Biochemist: This site on a gammaproteobacterial transglutaminase-like cysteine peptidase mixes aromatic and aliphatic side chains with charged ones, mostly acidic. How does a nanobody cover the greasy parts without stranding the charges away from water?

The target sequence: MEGAVNRRPWRAWLFGLLLTTLASVATASGGATVDSARMERAMVADFGEAGLFMLQRWLDFVESARSLSEQEQLTAVNDFFNTYIEWVEDIVLWGEEDYWSTPMETLGMAAGDCEDYSIAKYMTLRLLGVPNERLRLIYVNAQYRGASVAHMVLGYYPSPTAVPQILDNINPTIVPANQRTDLRPVFSFNDRGLWVGNSAAPAAEPTARLSRWGDVLQRMQQEGFQF

The starting nanobody: QVQLVESGGGLVQAGDSLRLACAASGITSSLNVMGWFRQAPGKEREYIARILVASGKAYYADSVKGRYTISRDNAKNTAYLQMNSLKPEDTANYYCAAVLAIIIDGYVIRSEYWGQGTQVTVSS

A model of the two together, with the target as the first chain:
């Protein structure tokens, strides 16, 4: 029974009808969800059978990870992307700095750069029920092989003032940020806030200052994400 | 063995159009993405455009958006780059690239291939 989804609620719907119809989509329940059938169709259309295989692996992984503790989910999600996505940096021919991939696009390419890894990990944890306020994408200057390079990592904040745990594709060990002296934060963001440096309080709305982030969020919704 | 062969380069005048082709041969697995890059003398290689082979969805670098169009013919395993309103700064060696994907033992393995390039020279 899908009629109510395509219309404004009407007073006639106040009869409290409990509908147990077959739902081919994940039901929203105060967190991120994904319409897996819609995403599978989009993946086949754009990336074919190899993309669909990777998407199905990810969907199976998400379902298996739901029973893990939140801390175990951090490790499992970090390891999933670090294992199955090829790191492609400045020799990557398909990822420009000015295009941020959705998780579906990263899975479909089976490759990504630091932004793509971090965005995919962020959204996967959101699907697993990790609250948005505990997650930030962190743009850093990183010391890597003797040079300072722009990089992005995912921070997990158990509280707003906590030292975050860092999920990274370059260093796969999850440790607190104060043990990552190779990283210097510049700014961080999630779907609600933009923070400068390591400040605990947000400075601005992220989509107002980061057009790439707004663009990625919109494309994720078109692919079947709800958040 | 996968090979990419570019064609269609040459000398043209500013404002002219040119169409490059990249023919892929030896394809034994799924052709995932094809794309175009260019390199002017003394400069780093620059991304131009890519196309998802399955859907035909195309993406462009800002420097060429609105002037260039990428397309493909899947029956011929060929990608095309239509370049319009050419400028002297478009002078470069143009390279085709392709990404193949294959599933082996539960992993998607990417293989990248590059052509030898075709020269485009735009005189003022």
């Amino acid at each position: 029974m899908e009629g109510a989804v395509n219309r404004r609620p009407w007073r006639a719907w106040l009869f409290g009808l409990l509908l147990t119809t077959l739902a081919s989509v994940a039901t929203a329940s105060g967190g991120a969800t994904v319409d897996s059938a819609r995403m599978e169709r989009a993946m086949v259309a754009d990336f074919g059978e190899a993309g669909l295989f990777m998407l199905q692996r990810w969907l199976d992984f998400v379902e298996s990870a739901r029973s893990l503790s939140e801390q175990e989910q951090l490790t499992a999600v970090n390891d999933f992307f670090n294992t199955y996505i090829e790191w492609v940096e400045d020799i990557v021919l398909w990822g420009e700095e000015d295009y941020w991939s959705t998780p579906m696009e990263t899975l479909g390419m089976a490759a990504g750069d630091c932004e793509d890894y971090s965005i995919a990990k962020y959204m996967t944890l959101r699907l697993l029920g990790v609250p948005n306020e505990r997650l930030r994408l962190i743009y850093v200057n990183a010391q890597y092989r003797g040079a300072s390079v722009a990089h992005m990592v995912l921070g997990y904040y158990p509280s707003p003032t906590a030292v975050p745990q860092i999920l990274d594709n370059i260093n796969p060990t999850i440790v607190p940020a104060n043990q990552r002296t190779d990283l210097r934060p510049v700014f961080s963001f999630n779907d609600r806030g933009l923070w400068v440096g390591n400040s605990a309080a947000p400075a601005a709305e992220p989509t107002a200052r980061l057009s790439r982030w707004g663009d990625v969020l919109q494309r994720m919704q078109q692919e079947g994400f709800q958040f | 063995q996968v090979q990419l062969v570019e064609s269609g380069g040459g000398l043209v005048q500013a404002g002219d159009s040119l169409r490059l082709a990249c023919a892929a041969s030896g394809i034994t697995s799924s052709l995932n993405v094809m794309g175009w890059f260019r390199q002017a003398p003394g400069k780093e290689r620059e991304y131009i455009a890519r196309i998802l082979v399955a859907s035909g969805k195309a993406y462009y670098a800002d420097s060429v958006k609105g002037r260039y169009t990428i397309s493909r013919d899947n029956a011929k395993n060929t990608a095309y780059l239509q370049m319009n309103s050419l400028k002297p700064e478009d002078t470069a060696n143009y390279y085709c690239a392709a990404v193949l994907a294959i599933i082996i033992d539960g992993y998607v393995i990417r293989s990248e291939y590059w052509g030898q390039g075709t020269q485009v020279t735009v005189s003022s």

Structural biologist: All structures and outcomes here are computed predictions, plausible but untested by experiment. Numbering is sequential along each chain, with no antibody scheme. Initially, the binder's CDR2 loop lies against target D46 and F47, CDR3 reaches the helix carrying target A50 and F53, and the framework meets the loop around target L93.

Biochemist: What does Y107R/E112D, in CDR3, do?

Structural biologist: It outperforms the starting design in silico and becomes the parent sequence, on which further steps build. Binder Y107 rests against target Y84, whereas arginine only grazes that residue and target F53, R57 and T83. Shortening binder E112 removes its faint contact with target L93 and W94. These contacts don't explain the gain.

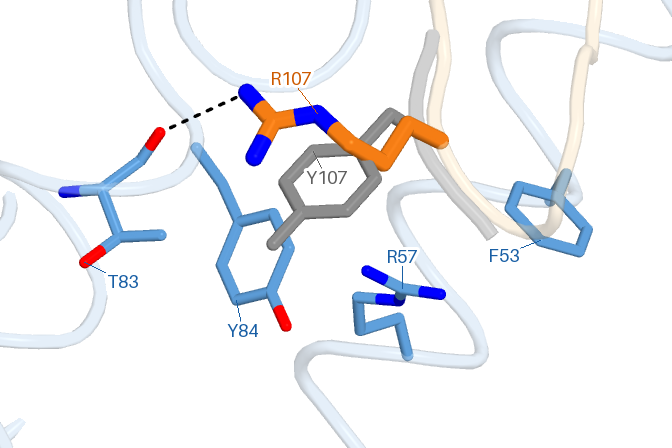
Y107R near target F53, R57, T83 and Y84, with the old side chain gray, the new one orange and target residues blue. In every panel, a dashed line is a polar contact in that particular model; the discussion ignores those that don't recur across predictions.

Biochemist: And V99G/G106E, in the same loop?

Structural biologist: That pair underperforms badly in silico. In the parent sequence, V99 touches target L93 and the G106 backbone hydrogen-bonds to target R57. The variant cannot be placed reliably. Losing valine's nonpolar bulk or glycine's backbone freedom could be responsible.

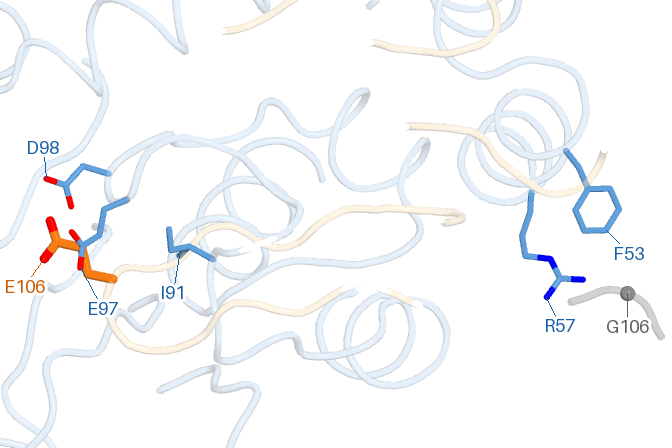
G106E laid onto the earlier pose, near target F53 and R57.

Biochemist: What about N32Q, in CDR1?

Structural biologist: It roughly ties in silico, so the parent sequence keeps N32. Asparagine hydrogen-bonds to the backbone of target G108, and the longer glutamine also reaches that of target F47. The extra bond may only repay the cost of ordering and desolvating a more flexible side chain.

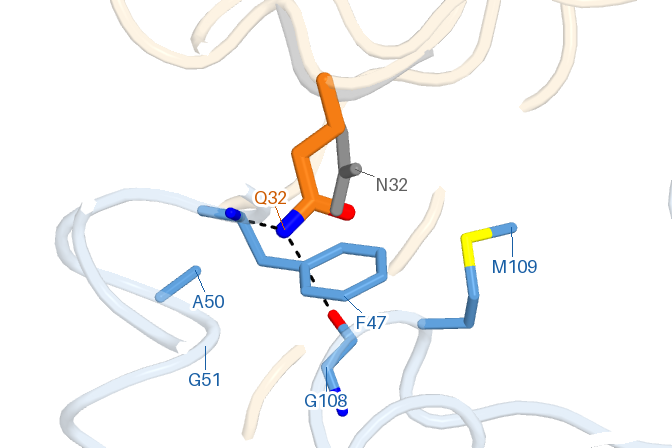
N32Q beside target F47, G108 and M109.

Biochemist: How does R50K/L52V fare in CDR2?

Structural biologist: In silico, it underperforms by a wide margin. Binder R50 lies against target W94, and binder L52 against target D46 and F47, but the variant has no dependable pose. Both substitutions preserve chemical class, so shape may matter: lysine lacks arginine's flat guanidinium group, and valine has less reach than leucine.

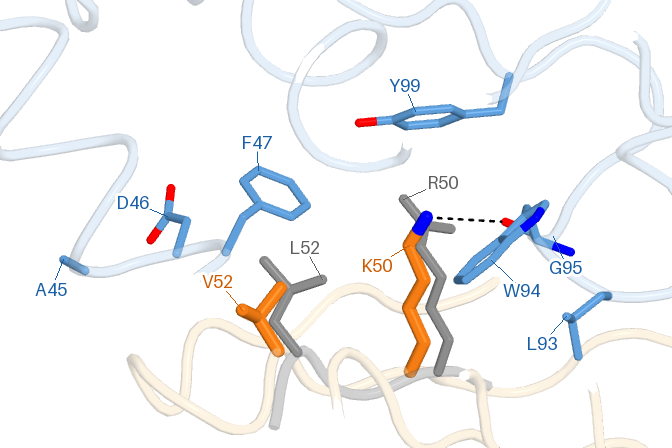
R50K/L52V with target D46, F47 and W94.

Biochemist: And replacing arginines in CDR2 and CDR3, with R50I/R110Y?

Structural biologist: This step heavily underperforms in silico. Binder I50 loses target W94 and only brushes target M109. Binder R110 has a salt bridge to target E86, a hydrogen bond to the backbone of target M109, and packing against target A110 and A111. Tyrosine settles against target M54 and A110 with neither polar interaction, and the pose shifts. Either arginine could be helping to position the binder.

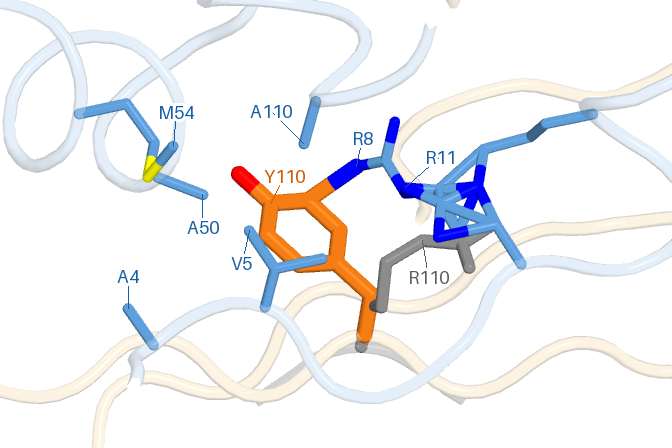
R110Y near target M54 and A110, with the old binder laid onto the new pose.

Biochemist: What comes of aromatics in CDR1 and CDR3, with N32Y/I103W?

Structural biologist: The result greatly underperforms the parent sequence in silico. Binder Y32 exchanges the hydrogen bond to target G108 for bonds to the backbone of target F47 and G51, and packs against target F47 and A50. Binder I103 spans target A50 and F53, but tryptophan keeps only F53, which binder V108 stops contacting. The larger rings may disrupt the fit along this helix.

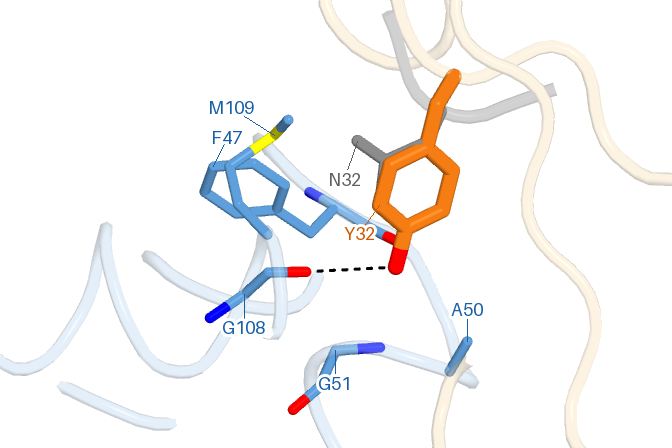
N32Y among target F47, A50, G51 and G108.

Biochemist: What about K57R/A97M, in CDR2 and CDR3?

Structural biologist: It underperforms sharply in silico. Binder K57 both packs against target D46 and forms a salt bridge with it, while arginine retains only the bridge. Binder A97 grazes target L93, yet the larger methionine finds no steady partner. The pose also moves, suggesting that at least one bulkier side chain is hard to accommodate.

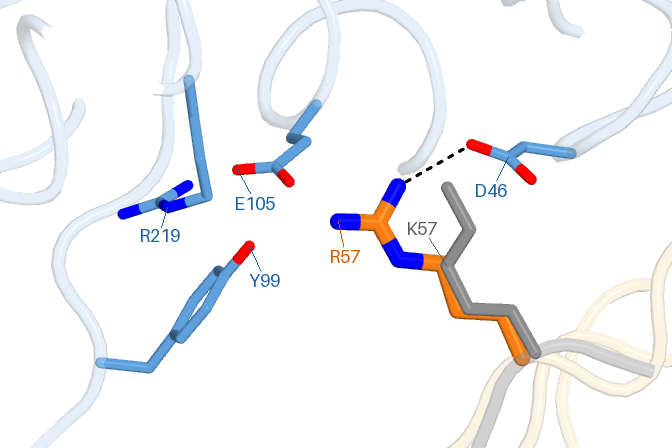
K57R with target D46, Y99, E105 and R219.

Biochemist: And L52P/I103T?

Structural biologist: This variant also underperforms severely in silico. Its placement is too uncertain to show what replaces leucine's contacts with target D46 and F47, or isoleucine's with target A50 and F53. Proline may distort CDR2, and threonine's hydroxyl may suit a nonpolar patch poorly.

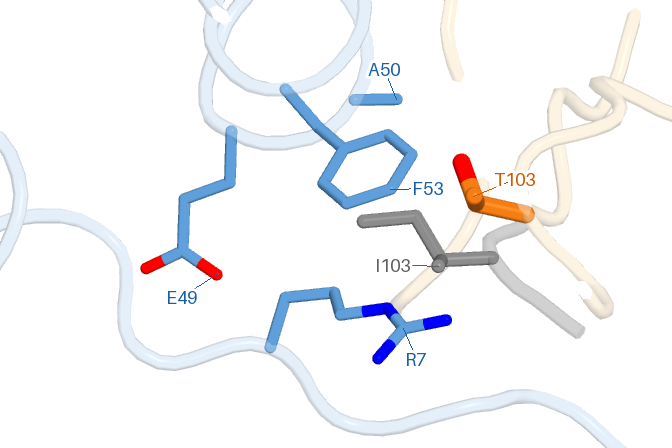
I103T near target E49, A50 and F53.

Biochemist: What happens with L52I/V99I?

Structural biologist: In silico it strongly underperforms. The parent sequence sets L52 against target D46 and F47 and V99 against target L93, whereas no trustworthy arrangement emerges here. Both positions remain hydrophobic, so the trouble may be branching nearer the backbone at 52 or added bulk at 99.

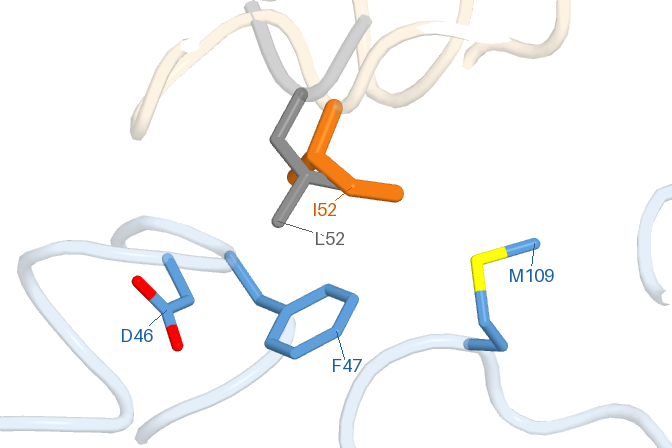
L52I beside target D46, F47 and M109.

Biochemist: And L52I/K57S, both in CDR2?

Structural biologist: That combination underperforms greatly in silico too. Serine cannot reproduce lysine's salt bridge to target D46, and again the pose is unresolved. Every replacement of binder L52 so far shares that uncertainty, suggesting that leucine's fit against target D46 and F47 matters, although none of these steps changes it alone.

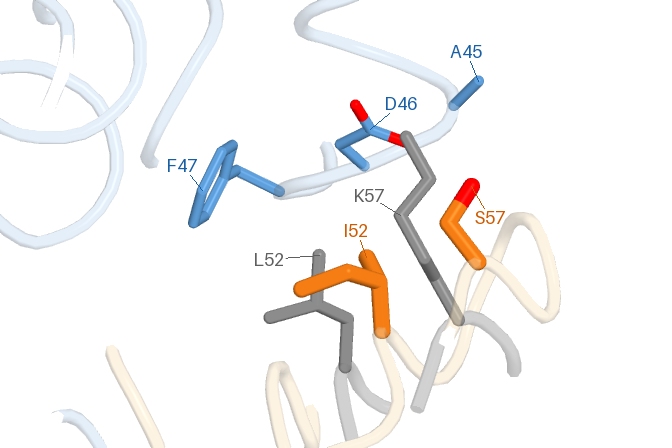
L52I/K57S with target A45, D46 and F47.

Biochemist: How about I103L/G106M, in CDR3?

Structural biologist: It underperforms in silico, though less drastically. Binder M106 preserves the backbone hydrogen bond to target R57 and adds contact with target F53. Binder L103 keeps target F53 but loses target A50, as tryptophan does. Isoleucine's shape may be what spans both, though losing glycine could also cost something.

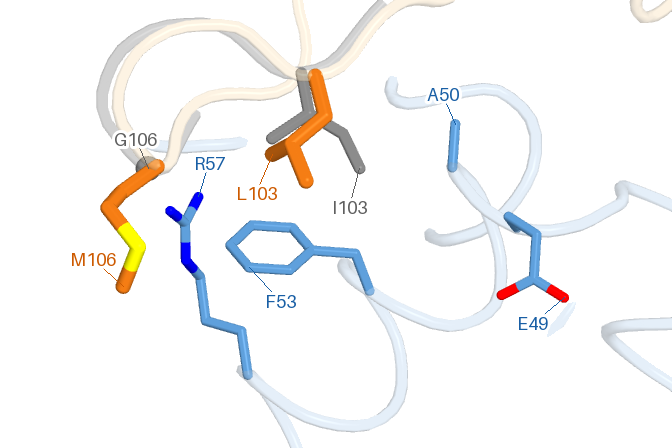
I103L/G106M near target A50, F53 and R57.

Biochemist: What does S30G/D112E do, in CDR1 and CDR3?

Structural biologist: It outperforms the parent sequence in silico, and both substitutions carry forward. Binder position 30 has no steady target contact as either serine or glycine. Position 112 regains its original glutamate, which brushes target V88 and V92 where aspartate makes no lasting contact. Longer reach or a freer CDR1 might help, but such light contacts explain little.

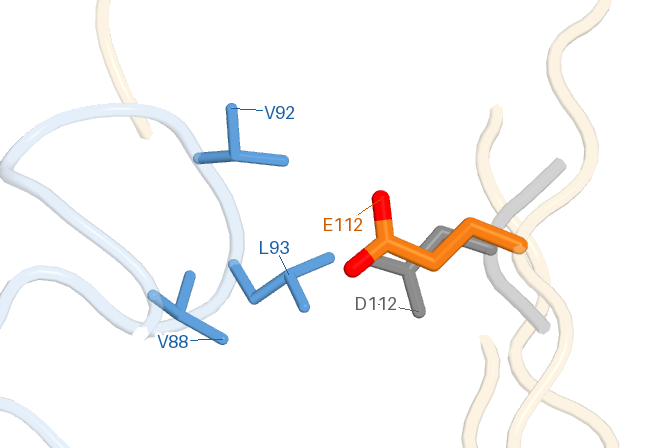
D112E beside target V88, V92 and L93.

Biochemist: And A101L, in CDR3?

Structural biologist: This single substitution outperforms in silico, giving a new parent sequence. Alanine hardly reaches target A50, while leucine packs against both A50 and target A110. Elsewhere, binder A54 gains contact with target F47, binder V108 leaves target A50, and binder R110 loses its hydrogen bond to the backbone of target M109. Filling the nonpolar space between two target alanines plausibly outweighs those losses.

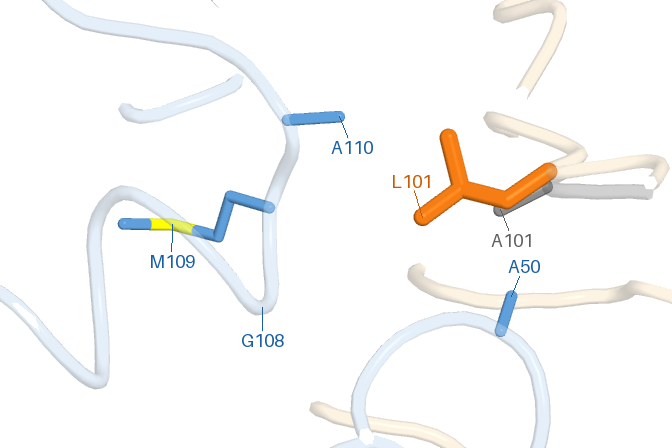
A101L among target A50, G108, M109 and A110.

Biochemist: How does K57E/I103F compare?

Structural biologist: It underperforms the new parent sequence by a long way in silico. Binder E57 puts a negative charge beside target D46 in place of a salt bridge, and binder S55 loses its hydrogen bond to that aspartate. Binder F103 contacts target F53 but no longer A50. Charge repulsion and poorer packing probably both contribute.

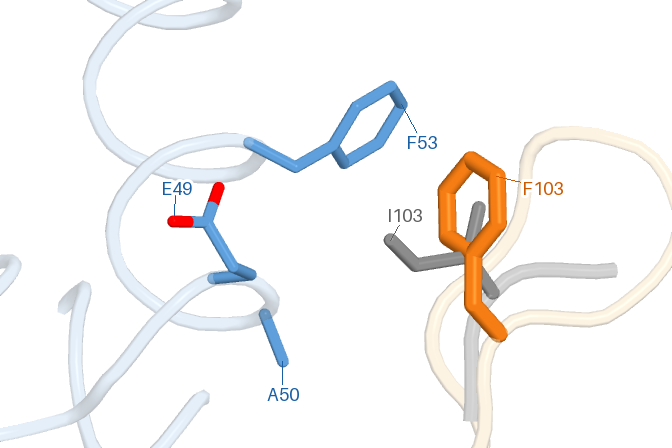
I103F with target E49, A50 and F53.

Biochemist: What about I103F/R110I?

Structural biologist: In silico, that pair drastically underperforms. Isoleucine cannot replace binder R110's salt bridge to target E86, and phenylalanine may again fit target A50 and F53 less well than binder I103 does. Without a credible pose, the new contacts are unknown.

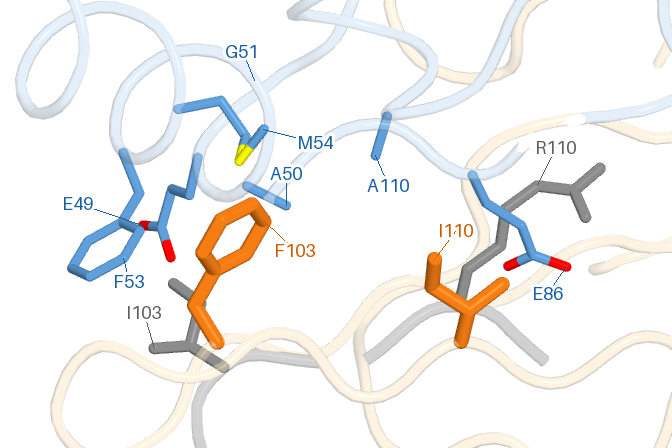
I103F/R110I laid onto the earlier pose, near target A50, F53, E86 and A110.

Biochemist: And A54S/S55H, in CDR2?

Structural biologist: The step underperforms heavily in silico. Binder S54 trades alanine's packing against target F47 for hydrogen bonds to the backbone of target A45 and D46. Binder H55 touches those two residues but lacks S55's hydrogen bonds to them, and binder K57 loses both its packing and its salt bridge with target D46. The new bonds apparently cannot compensate for the disrupted network.

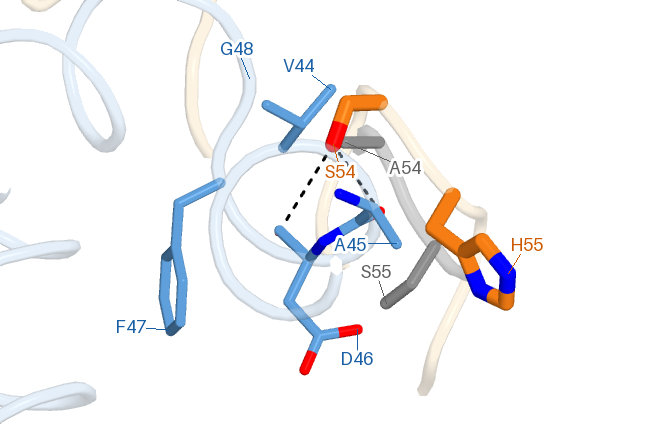
A54S/S55H beside target A45, D46 and F47.

Biochemist: Which design comes out best overall?

Structural biologist: The one carrying S30G/A101L/Y107R, with E112 restored. It far outperforms the starting nanobody in silico.

Its sequence: QVQLVESGGGLVQAGDSLRLACAASGITSGLNVMGWFRQAPGKEREYIARILVASGKAYYADSVKGRYTISRDNAKNTAYLQMNSLKPEDTANYYCAAVLLIIIDGRVIRSEYWGQGTQVTVSS

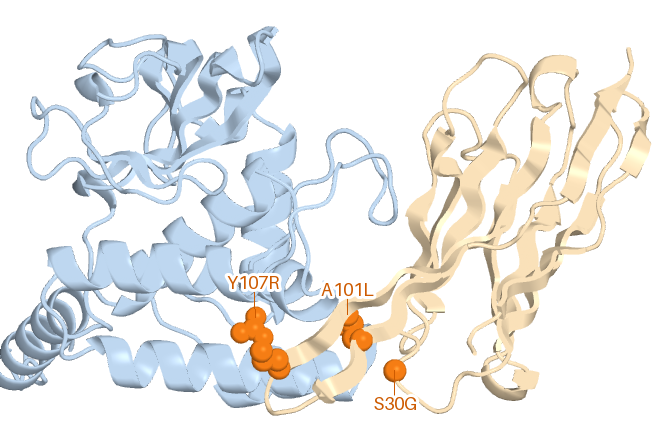
The final complex, with the target pale blue, the binder pale orange and the side chains changed by S30G/A101L/Y107R as orange spheres.

Biochemist: So what does this target want from a binder?

Structural biologist: The predictions favor closely fitted aliphatic side chains, flanked by partners for the target's acids. In CDR2, that means L52 and A54 against target F47, with a small hydrogen-bonding S55 and a positive K57 at target D46. In CDR3, it means L101 between target A50 and A110, I103 across target A50 and F53, and R110 paired with target E86. Binder R50 lies against target W94, and the binder's G106 backbone meets target R57.

They disfavor reshaping binder L52, putting aromatics at binder 103, removing the positive partners, or placing an acid beside target D46. Extra hydrogen bonds alone promise no gain. The warnings come from paired substitutions, so individual blame is uncertain. Only A101L has a predicted benefit shown in isolation.